The target was a protein from the Bacteroidota/Chlorobiota group that contains a penicillin-binding C-terminal domain, and the sequence used may represent just one domain of it. The site lay across several short strands and their adjoining loops. The binder was a nanobody, with three variable loops (CDR1, CDR2 and CDR3) on a supporting framework.

Target sequence: MAPGVAALTAPPDTLRSSATTGTPLIRALPAQLNNKPVSRYVLLEAPALSGVAGRSFAWIPEGTTPGTHDVRFRAQHPNAEPDTLVLRIELTS

Starting nanobody sequence: EVQLVESGGGLVQTGDSLRLSCAASGSTSILIVMAWFRQAPGKQRELVARVDQDGIPLYADFAKVRFTISRDTAKQTVYLQMSSLRPEDTAVYYCAVMRGLKAYWGQGTQVTVSS

Here is the predicted structure of the unmutated complex.
């Protein structure tokens, strides 16, 4: 199933994680998106005390209200247009 | 261990500007994020803005137009330039930094905006 199977208009990939207030979240990010290696992740929308090192996302959920928090990344590829990745985190107390 | 010292708060009038500063000292060689939060009486602490180690800022929606965050890596200092202040900006403003997997918080500086 060639081009007809491609999700050309599909929403960005969404990963899910759970976190608890008072405990840092560490999440490994994919090495590939859409069969292309990821050279760099850049945060587009993120909680205040969060960051990316290589392919690891880290979040310290201090000062953040429990509930659903979406983190958006731009995944850069060598010689290709970037992709968007969403990490949906359910933060509970 | 990281110590944070905030300054620049005070009492101002609607429409005024203020610049908050937060200087980090101690083990500051790898500060992933420096951020400003605020907490108004009876409300939960909320993000105002953050800036990462590459100088890329992220803002809360209410801050996008009127506030500018910046960081001086040589001084390990983060600034919040607040313009066109309104009474609803009245709050204690807290500096926070992320070093590795640990967060450090300042004592807070009061900003009060009168009519």
């Amino acid at each position: 199933m060639a081009p007809g199977v491609a999700a050309l208009t599909a929403p960005p990939d969404t990963l899910r994680s759970s976190a608890t207030t008072g405990t840092p979240l560490i999440r490994a990010l994919p090495a590939q998106l859409n069969n292309k290696p990821v050279s760099r992740y850049v945060l587009l929308e993120a909680p205040a005390l969060s960051g990316v090192a290589g392919r690891s996302f880290a979040w310290i959920p201090e000062g953040t209200t429990p509930g659903t928090h979406d983190v958006r990344f731009r995944a850069q590829h060598p010689n290709a247009e970037p992709d968007t990745l969403v990490l949906r985190i359910e933060l509970t107390s | 261990e990281v110590q944070l010292v905030e300054s620049g708060g005070g009492l101002v009038q609607t429409g005024d500007s203020l610049r908050l500063s937060c200087a980090a000292s101690g083990s500051t060689s790898i500060l992933i994020v420096m951020a400003w939060f605020r907490q108004a009486p009876g409300k939960q602490r909320e993000l105002v803005a953050r800036v990462d180690q590459d100088g890329i800022p992220l803002y809360a929606d209410f801050a996008k137009v009127r506030f500018t965050i910046s960081r001086d890596t040589a001084k390990q200092t983060v600034y919040l330039q607040m313009s066109s202040l309104r009474p609803e900006d009245t709050a204690v403003y807290y500096c926070a930094v992320m070093r590795g997997l640990k967060a450090y918080w300042g004592q807070g500086t009061q900003v009060t905006v009168s009519s």

Residues are numbered sequentially along each chain, without an antibody numbering scheme. All structures and outcomes described here were computed, and none was measured.

At the middle of the site was the target's Ala46 to Leu49 loop, followed by a strand beginning at Ser50. In the starting model, the nanobody's CDR2 lay along this stretch and reached the target's Arg40. CDR3 covered a largely nonpolar surface that included the target's Pro24, Ile26, Leu49, Ala58 and Ile60, while framework residues met the target's Ala48, Glu62, Gly63 and Thr65. Each variant was made from, and compared with, the best design so far, called the template.

## Variant 1: Asp54Glu and Met98Phe

The pair Asp54Glu, in CDR2, and Met98Phe, in CDR3, was predicted to bind far more weakly. In the template, Asp54 formed a salt bridge with the target's Arg40, and Met98 lay against the target's Leu49, Ser50, Ala58 and Ile60. The variant could not be placed reliably on the target. Glutamate kept the charge on a longer arm, whereas phenylalanine replaced a flexible chain with a rigid ring. Either change could have spoiled the fit, and both were discarded.

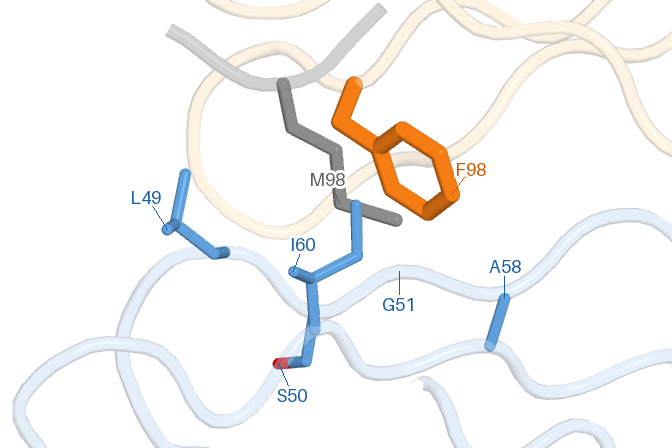
Met98Phe is shown with the old side chain in gray, the new one in orange, and the target's Leu49, Ser50, Gly51, Ala58 and Ile60 in blue. Here and below, any dashes link polar atoms that lie close in one sampled model; the description keeps to bonds found in a majority of the models.

## Variant 2: Met98His

Met98His alone also gave a nanobody predicted to bind much more weakly, again without a dependable model of the complex. Methionine is slender and nonpolar, and can bend to follow a surface such as that between the target's Leu49 and Ile60. Histidine's flat, polar ring probably suited that space in neither shape nor chemistry. Met98 stayed.

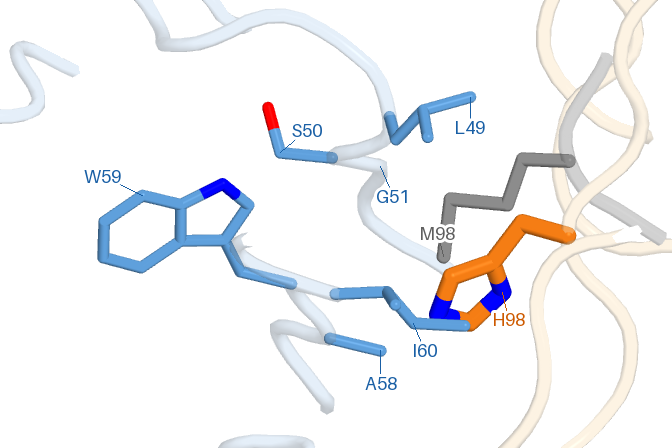
Met98His is shown beside the target's Leu49, Ser50, Ala58, Trp59 and Ile60.

## Variant 3: Arg99Glu

With Arg99Glu, a charge reversal in CDR3, the nanobody was predicted to bind more tightly. Neither side chain touched the target consistently, so any effect was presumably indirect. Elsewhere, the nanobody's Gln53 gained a hydrogen bond to the backbone of the target's Val52, and its Leu58 came against the target's Leu44. The framework residues Phe37 and Trp105 lost contact with the target's Gly63. These shifts suggested a small resettling of the nanobody but did not establish the cause of the gain. This variant became the template.

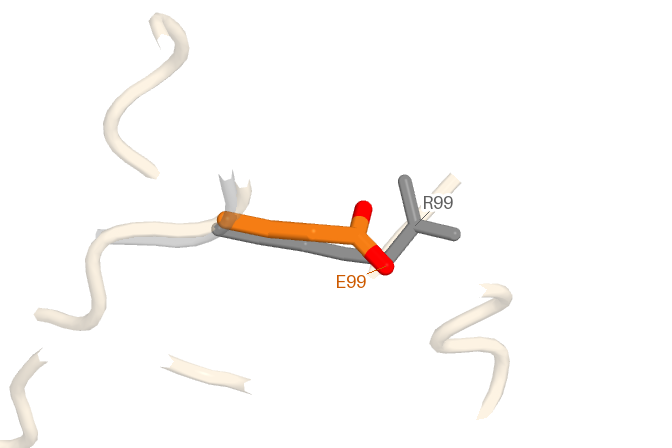
Arg99Glu is shown with no target residue near enough to be drawn.

## Variant 4: Ile32His

The CDR1 edit Ile32His was predicted to weaken binding. Ile32 had rested on the target's Gly51, but histidine made no lasting contact, and the hydrogen bond from the nanobody's Gln53 to the target's Val52 disappeared. Because glycine has no side chain, it leaves a flat stretch of backbone open to a neighbor. An aliphatic group may have suited this edge of the site better than a polar ring. The edit was dropped.

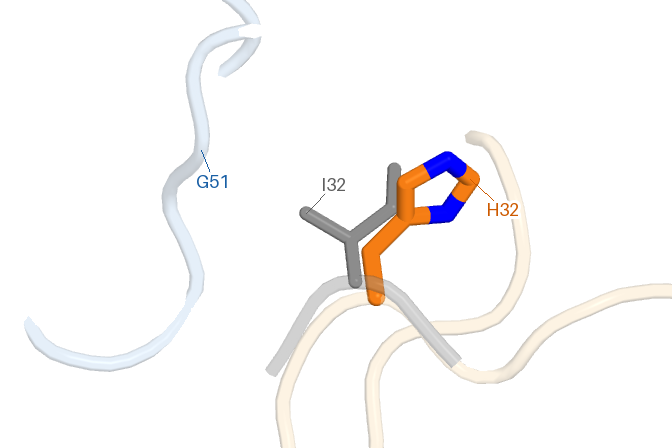
Ile32His is shown next to the target's Gly51.

## Variant 5: Leu58Gln and Met98Leu

Combining Leu58Gln in CDR2 with Met98Leu led to far weaker predicted binding. The template's Leu58 had touched the target's Leu43, Leu44 and Ala46, while Met98 occupied its patch around the target's Leu49 and Ile60. No trustworthy arrangement of the complex emerged. Leucine is nonpolar like methionine, but its shorter, branched chain might have fitted that patch poorly. This pair alone could not assign responsibility, and the template was unchanged.

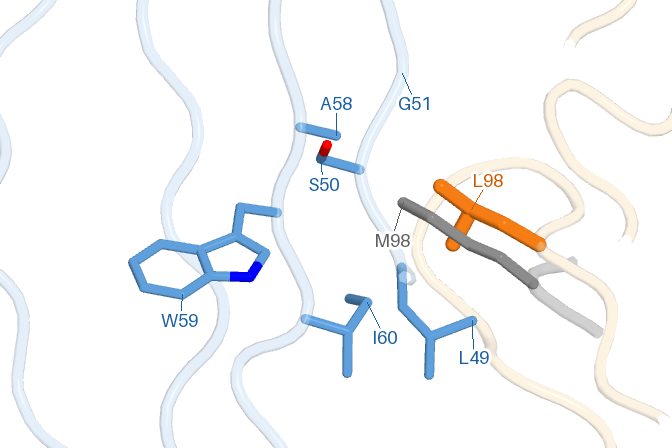
Met98Leu is shown among the target's Leu49, Ser50, Ala58, Trp59 and Ile60.

## Variant 6: Leu58Gln

On its own, Leu58Gln was predicted to bind about as tightly as the template. Glutamine gave up leucine's contacts with the target's Leu43 and Leu44, lay against Glu45 and Ala46, and hydrogen-bonded to the Ala46 backbone. The nanobody's Phe37 regained the target's Gly63, while its Gln53 lost the bond to the target's Val52. Polar contact apparently made up for lost nonpolar packing, and the edit was not adopted here. Its neutrality pointed to Met98Leu as the likely source of the preceding loss, implying that position 98 needed more than hydrophobicity.

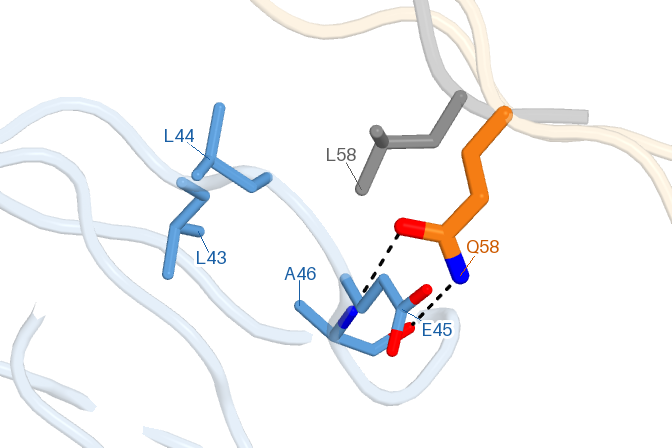
Leu58Gln is shown alongside the target's Leu43, Leu44, Glu45 and Ala46.

## Variant 7: Val33Ala

Weaker binding was predicted for Val33Ala, in CDR1. Valine had only grazed the target's Ala48 and Ser50, and alanine did the same, so the contacts did not explain the loss. Removing two methyl groups may have altered the support for neighboring side chains in this particular template. Val33 was retained.

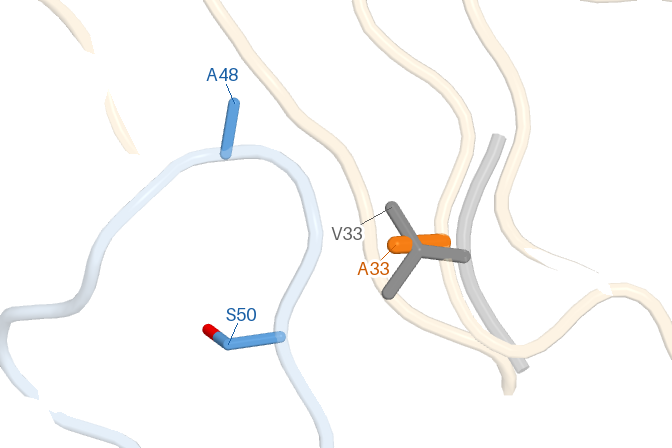
Val33Ala is shown near the target's Ala48 and Ser50.

## Variant 8: Ile32Leu and Leu101Met

Together, Ile32Leu and the CDR3 edit Leu101Met left predicted binding essentially unchanged. Leu32 did not maintain isoleucine's contact with the target's Gly51. Met101 kept leucine's contacts with the target's Pro24 and Ile26 and also reached the target's Ala58, as a longer nonpolar chain could. The edits might each have been neutral or might have offset one another. The pair was set aside.

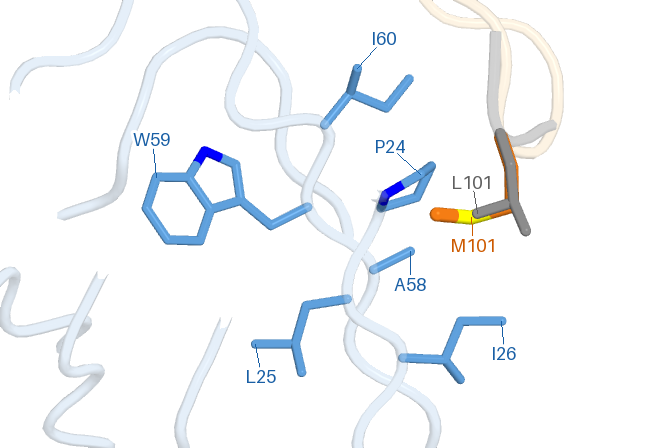
Leu101Met is shown with the target's Pro24, Ile26, Ala58 and Ile60.

## Variant 9: Arg50Tyr

The nanobody carrying Arg50Tyr, in CDR2, was predicted to bind far more weakly. Arg50 had lain against the target's Ala48 and hydrogen-bonded to the backbone of the target's Pro47, Ala48 and Ser50, as well as to the Ser50 side chain. With tyrosine, the model no longer settled on a credible complex. Arginine's guanidinium group can donate hydrogen bonds in several directions, making it a good partner for a loop's exposed carbonyl oxygens. A single hydroxyl on a stiff ring probably could not replace that network, and Arg50 was kept.

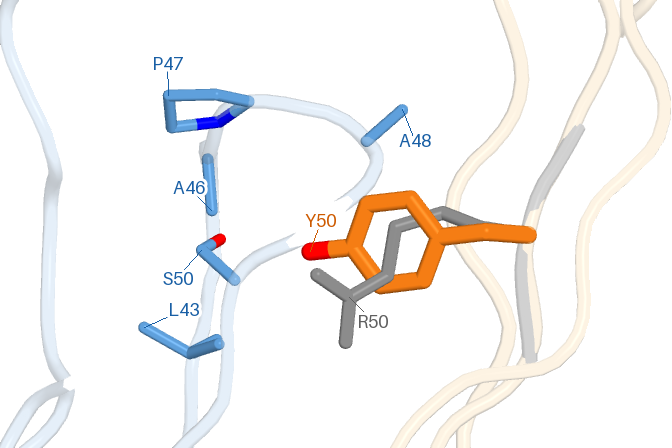
Arg50Tyr is shown with the variant superimposed on the earlier design's pose, near the target's Ala46, Pro47, Ala48 and Ser50.

## Variant 10: Leu58Asp

Leu58Asp was predicted to bind more weakly than the template. Where leucine had packed against the target's Leu43, Leu44 and Ala46, aspartate only brushed the last two. The nanobody's Arg50 also lost its bond to the side chain of the target's Ser50. A short carboxylate was probably a poor match for these nonpolar neighbors and for the nearby acidic Glu45, and unlike glutamine it could not donate a hydrogen bond to the backbone. The edit was rejected.

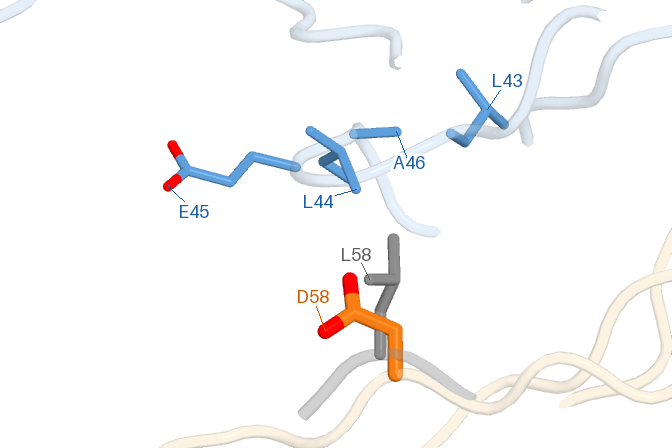
Leu58Asp is shown facing the target's Leu43, Leu44, Glu45 and Ala46.

## Variant 11: Leu58Val

A prediction of weaker binding also followed Leu58Val. Valine kept the nonpolar character of the position but held none of leucine's contacts with the target's Leu43, Leu44 and Ala46. Being one carbon shorter, it apparently could not span the gap. Leu58 remained in the template.

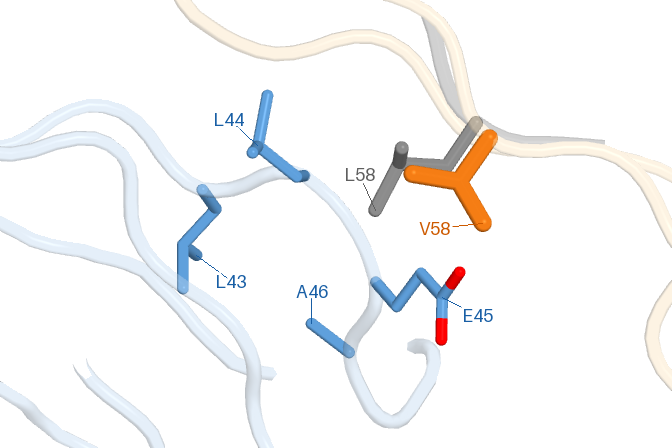
Leu58Val is shown opposite the target's Leu43, Leu44, Glu45 and Ala46.

## Variant 12: Ile32Leu

Tested alone, Ile32Leu was predicted to bind more tightly. Leucine exchanged the contact with the target's Gly51 for glancing contacts with the target's Val52 and Ala53, and the nanobody's Ala103 lost its packing against the target's Ile60. These changes offered no clear reason for the gain, although moving the branch point outward may have let CDR1 sit more comfortably. The result suggested that losing Gly51 had not by itself accounted for the histidine outcome, and that Leu101Met might have masked a benefit in variant 8. Ile32Leu joined Arg99Glu in the template.

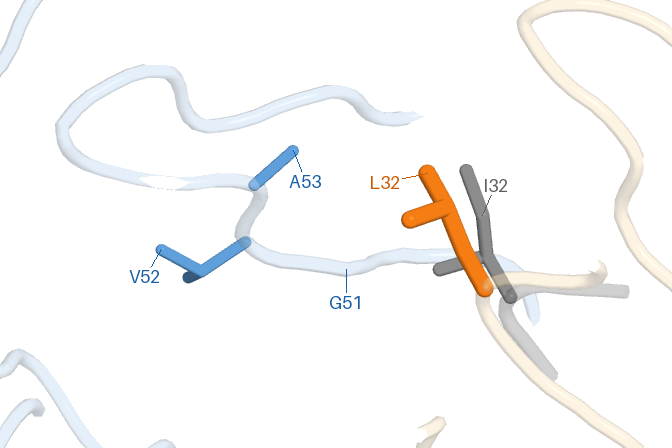
Ile32Leu is shown beside the target's Gly51, Val52 and Ala53.

## Variant 13: Asp54Ser and Leu101Ile

Predicted binding stayed about level with Asp54Ser and Leu101Ile. In this template Asp54 made only marginal contact with the target's Arg40, and serine formed a hydrogen bond to it. Ile101 touched the target's Pro24 and Ile26 just as leucine had. Both positions therefore seemed to allow some latitude, with a small polar group serving at one and another aliphatic group at the other. Neither edit was carried forward.

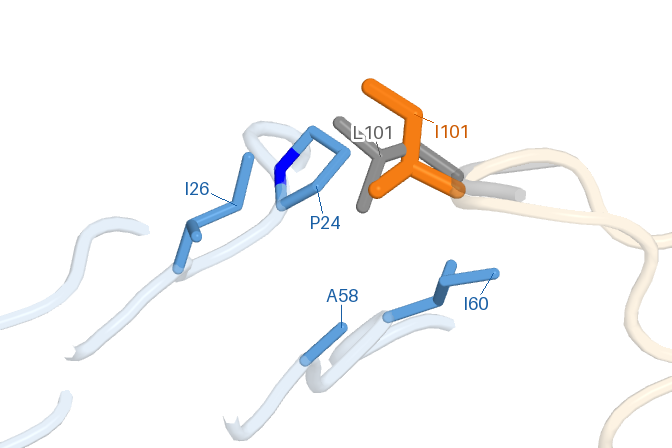
Leu101Ile is shown with the target's Pro24, Ile26, Ala58 and Ile60.

## Variant 14: Leu58Val

Repeated on the template containing Leu32, Leu58Val was again predicted to bind more weakly. Leucine here packed against the target's Leu43 and Leu44, whereas valine just skimmed Leu44. The same outcome in two backgrounds supported the inference that this position needed reach, and the edit was discarded.

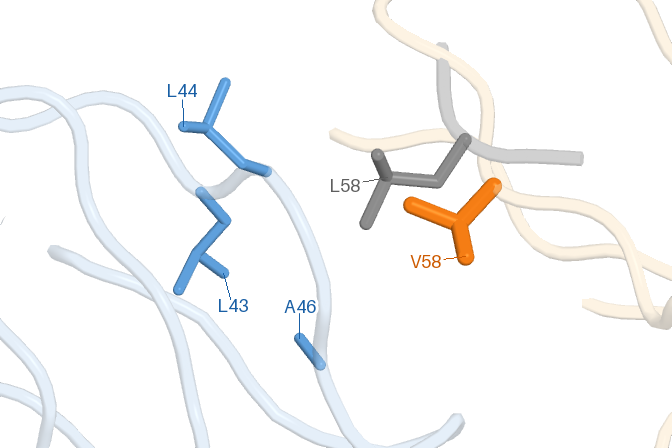
Leu58Val is shown near the target's Leu43, Leu44 and Ala46.

## Variant 15: Val33Ala and Leu58Gln

When Val33Ala and Leu58Gln were made together, the nanobody was predicted to bind more tightly. Gln58 again left the target's Leu43 and Leu44 for Glu45 and Ala46, hydrogen-bonding to the Ala46 backbone. Position 33 remained in light contact with the target's Ala48 and Ser50, trading Gly51 for Leu49. The nanobody's Leu32, Phe37 and Arg50 gained packing against the target's Gly51, Gly63 and Ala46, respectively, while its Ile56 and Leu101 lost the target's Val42 and Pro24.

On the earlier template, Val33Ala had lowered predicted binding and Leu58Gln had been neutral. Their joint effect might have depended on each other, on Leu32, or on both, perhaps through a closer seating on the central loop. Neither could be credited alone, and both entered the template.

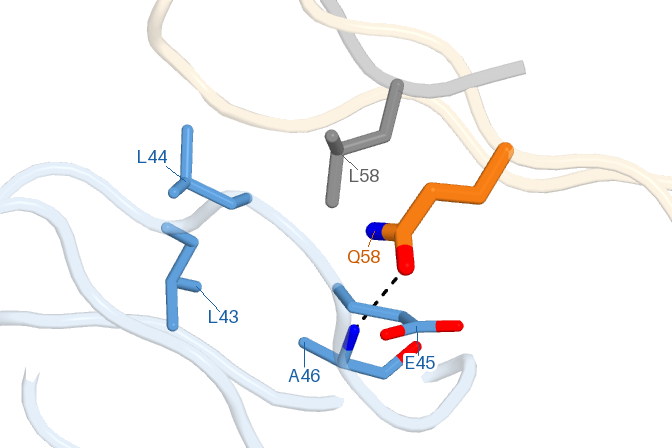
Leu58Gln is shown along the target's Leu43, Leu44, Glu45 and Ala46.

## Variant 16: Arg50Glu and Asp54Phe

The CDR2 pair Arg50Glu and Asp54Phe was predicted to bind more weakly. Glu50 still touched the target's Ala48 and formed a hydrogen bond to the backbone of the target's Leu49, but arginine's bonds to the Pro47, Ala48 and Ser50 backbone were gone. Phe54 leaned on the target's Arg40 in place of the salt bridge that Asp54 made in this template. The nanobody's Phe37 shifted from the target's Gly63 to Leu49, and its Leu101 picked up the target's Pro24 and Ala58. The added packing apparently did not repay the lost polar interactions, although the two edits could not be separated. Both were dropped.

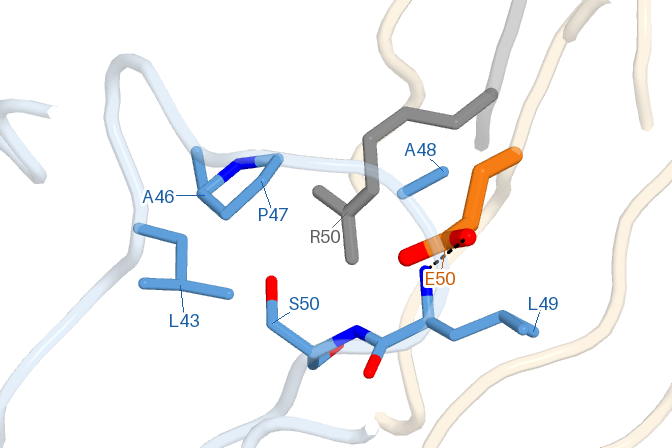
Arg50Glu is shown against the target's Ala46, Pro47, Ala48, Leu49 and Ser50.

## Variant 17: Ala96Gly

Ala96Gly, at the base of CDR3, yielded weaker predicted binding. Alanine's methyl group had pressed against the target's Leu49, which glycine scarcely reached. The nanobody's Trp105 and Leu101 gained contact with the target's Leu49 and Pro24, respectively, and its Phe37 lost the target's Gly63. Removing the methyl probably left a small gap and may also have loosened the backbone. Ala96 was preserved.

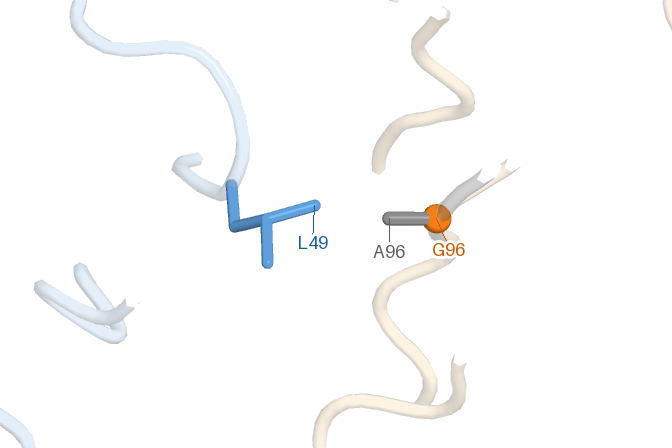
Ala96Gly is shown next to the target's Leu49.

## Variant 18: Ile56Val

The CDR2 edit Ile56Val made no appreciable difference to predicted binding. Isoleucine had only faint contact with the target's Val42 and Leu43, and valine had none that persisted, while the nanobody's Leu101 regained the target's Pro24. The position seemed too peripheral for one carbon to matter, and the template stood.

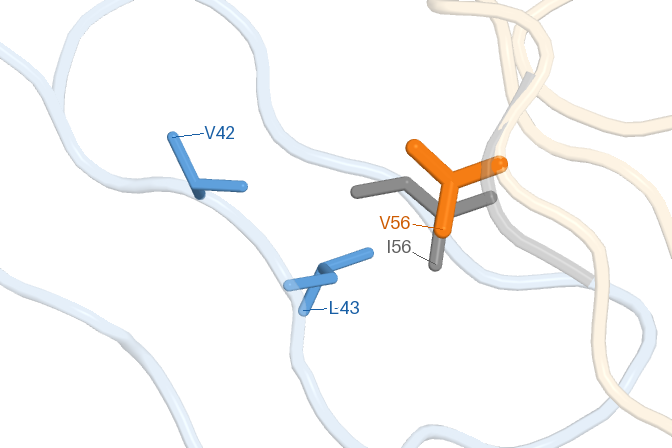
Ile56Val is shown near the target's Val42 and Leu43.

## The resulting design

The best design was variant 15, carrying Ile32Leu, Val33Ala, Leu58Gln and Arg99Glu. It was predicted to bind far more tightly than the starting nanobody, and its interface was modelled with confidence.

Final nanobody sequence: EVQLVESGGGLVQTGDSLRLSCAASGSTSILLAMAWFRQAPGKQRELVARVDQDGIPQYADFAKVRFTISRDTAKQTVYLQMSSLRPEDTAVYYCAVMEGLKAYWGQGTQVTVSS

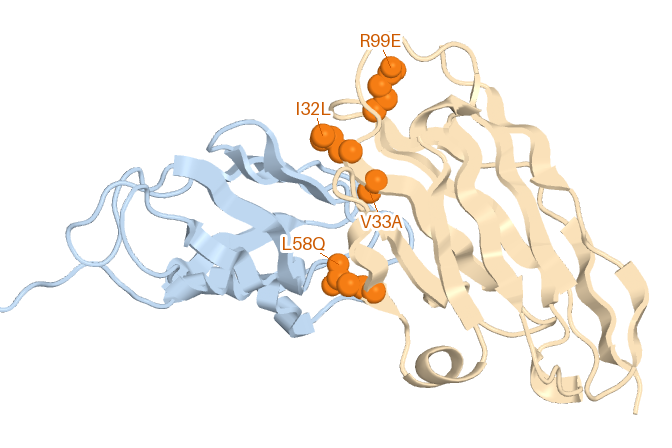
The whole final complex is shown with the target in pale blue, the nanobody in pale orange, and the side chains that differ from the start as orange spheres.

## What the target favored

The predictions favored a binder that offered hydrogen-bond donors to the backbone of the target's central loop and closely fitted nonpolar groups to the surface beside it. The nanobody's Arg50 served the target's Pro47, Ala48 and Ser50, and Met98 fitted against the target's Leu49, Ser50, Ala58 and Ile60. Every variant that replaced either was predicted to bind more weakly, which argued against an aromatic or acidic residue at 50 and against rings or branching at 98.

Around these anchors, nanobody position 58 favored leucine or glutamine over the smaller valine or the acidic aspartate, and position 96 favored a methyl group against the target's Leu49. Aspartate at 54 paired with the target's Arg40, and serine appeared acceptable there. Position 101 accommodated aliphatic side chains near the target's Ile26, and position 32 favored leucine over isoleucine or histidine. The nanobody's Phe37, Leu47, Ala103 and Trp105 completed the interface at the target's Ala48, Ile60, Glu62 and Gly63, but were never varied.

Finally, the predictions favored glutamate over arginine at nanobody position 99 despite its lack of steady contact, and favored alanine at 33 only in the company of Leu32 and Gln58. Those preferences were best treated as specific to the background in which they appeared.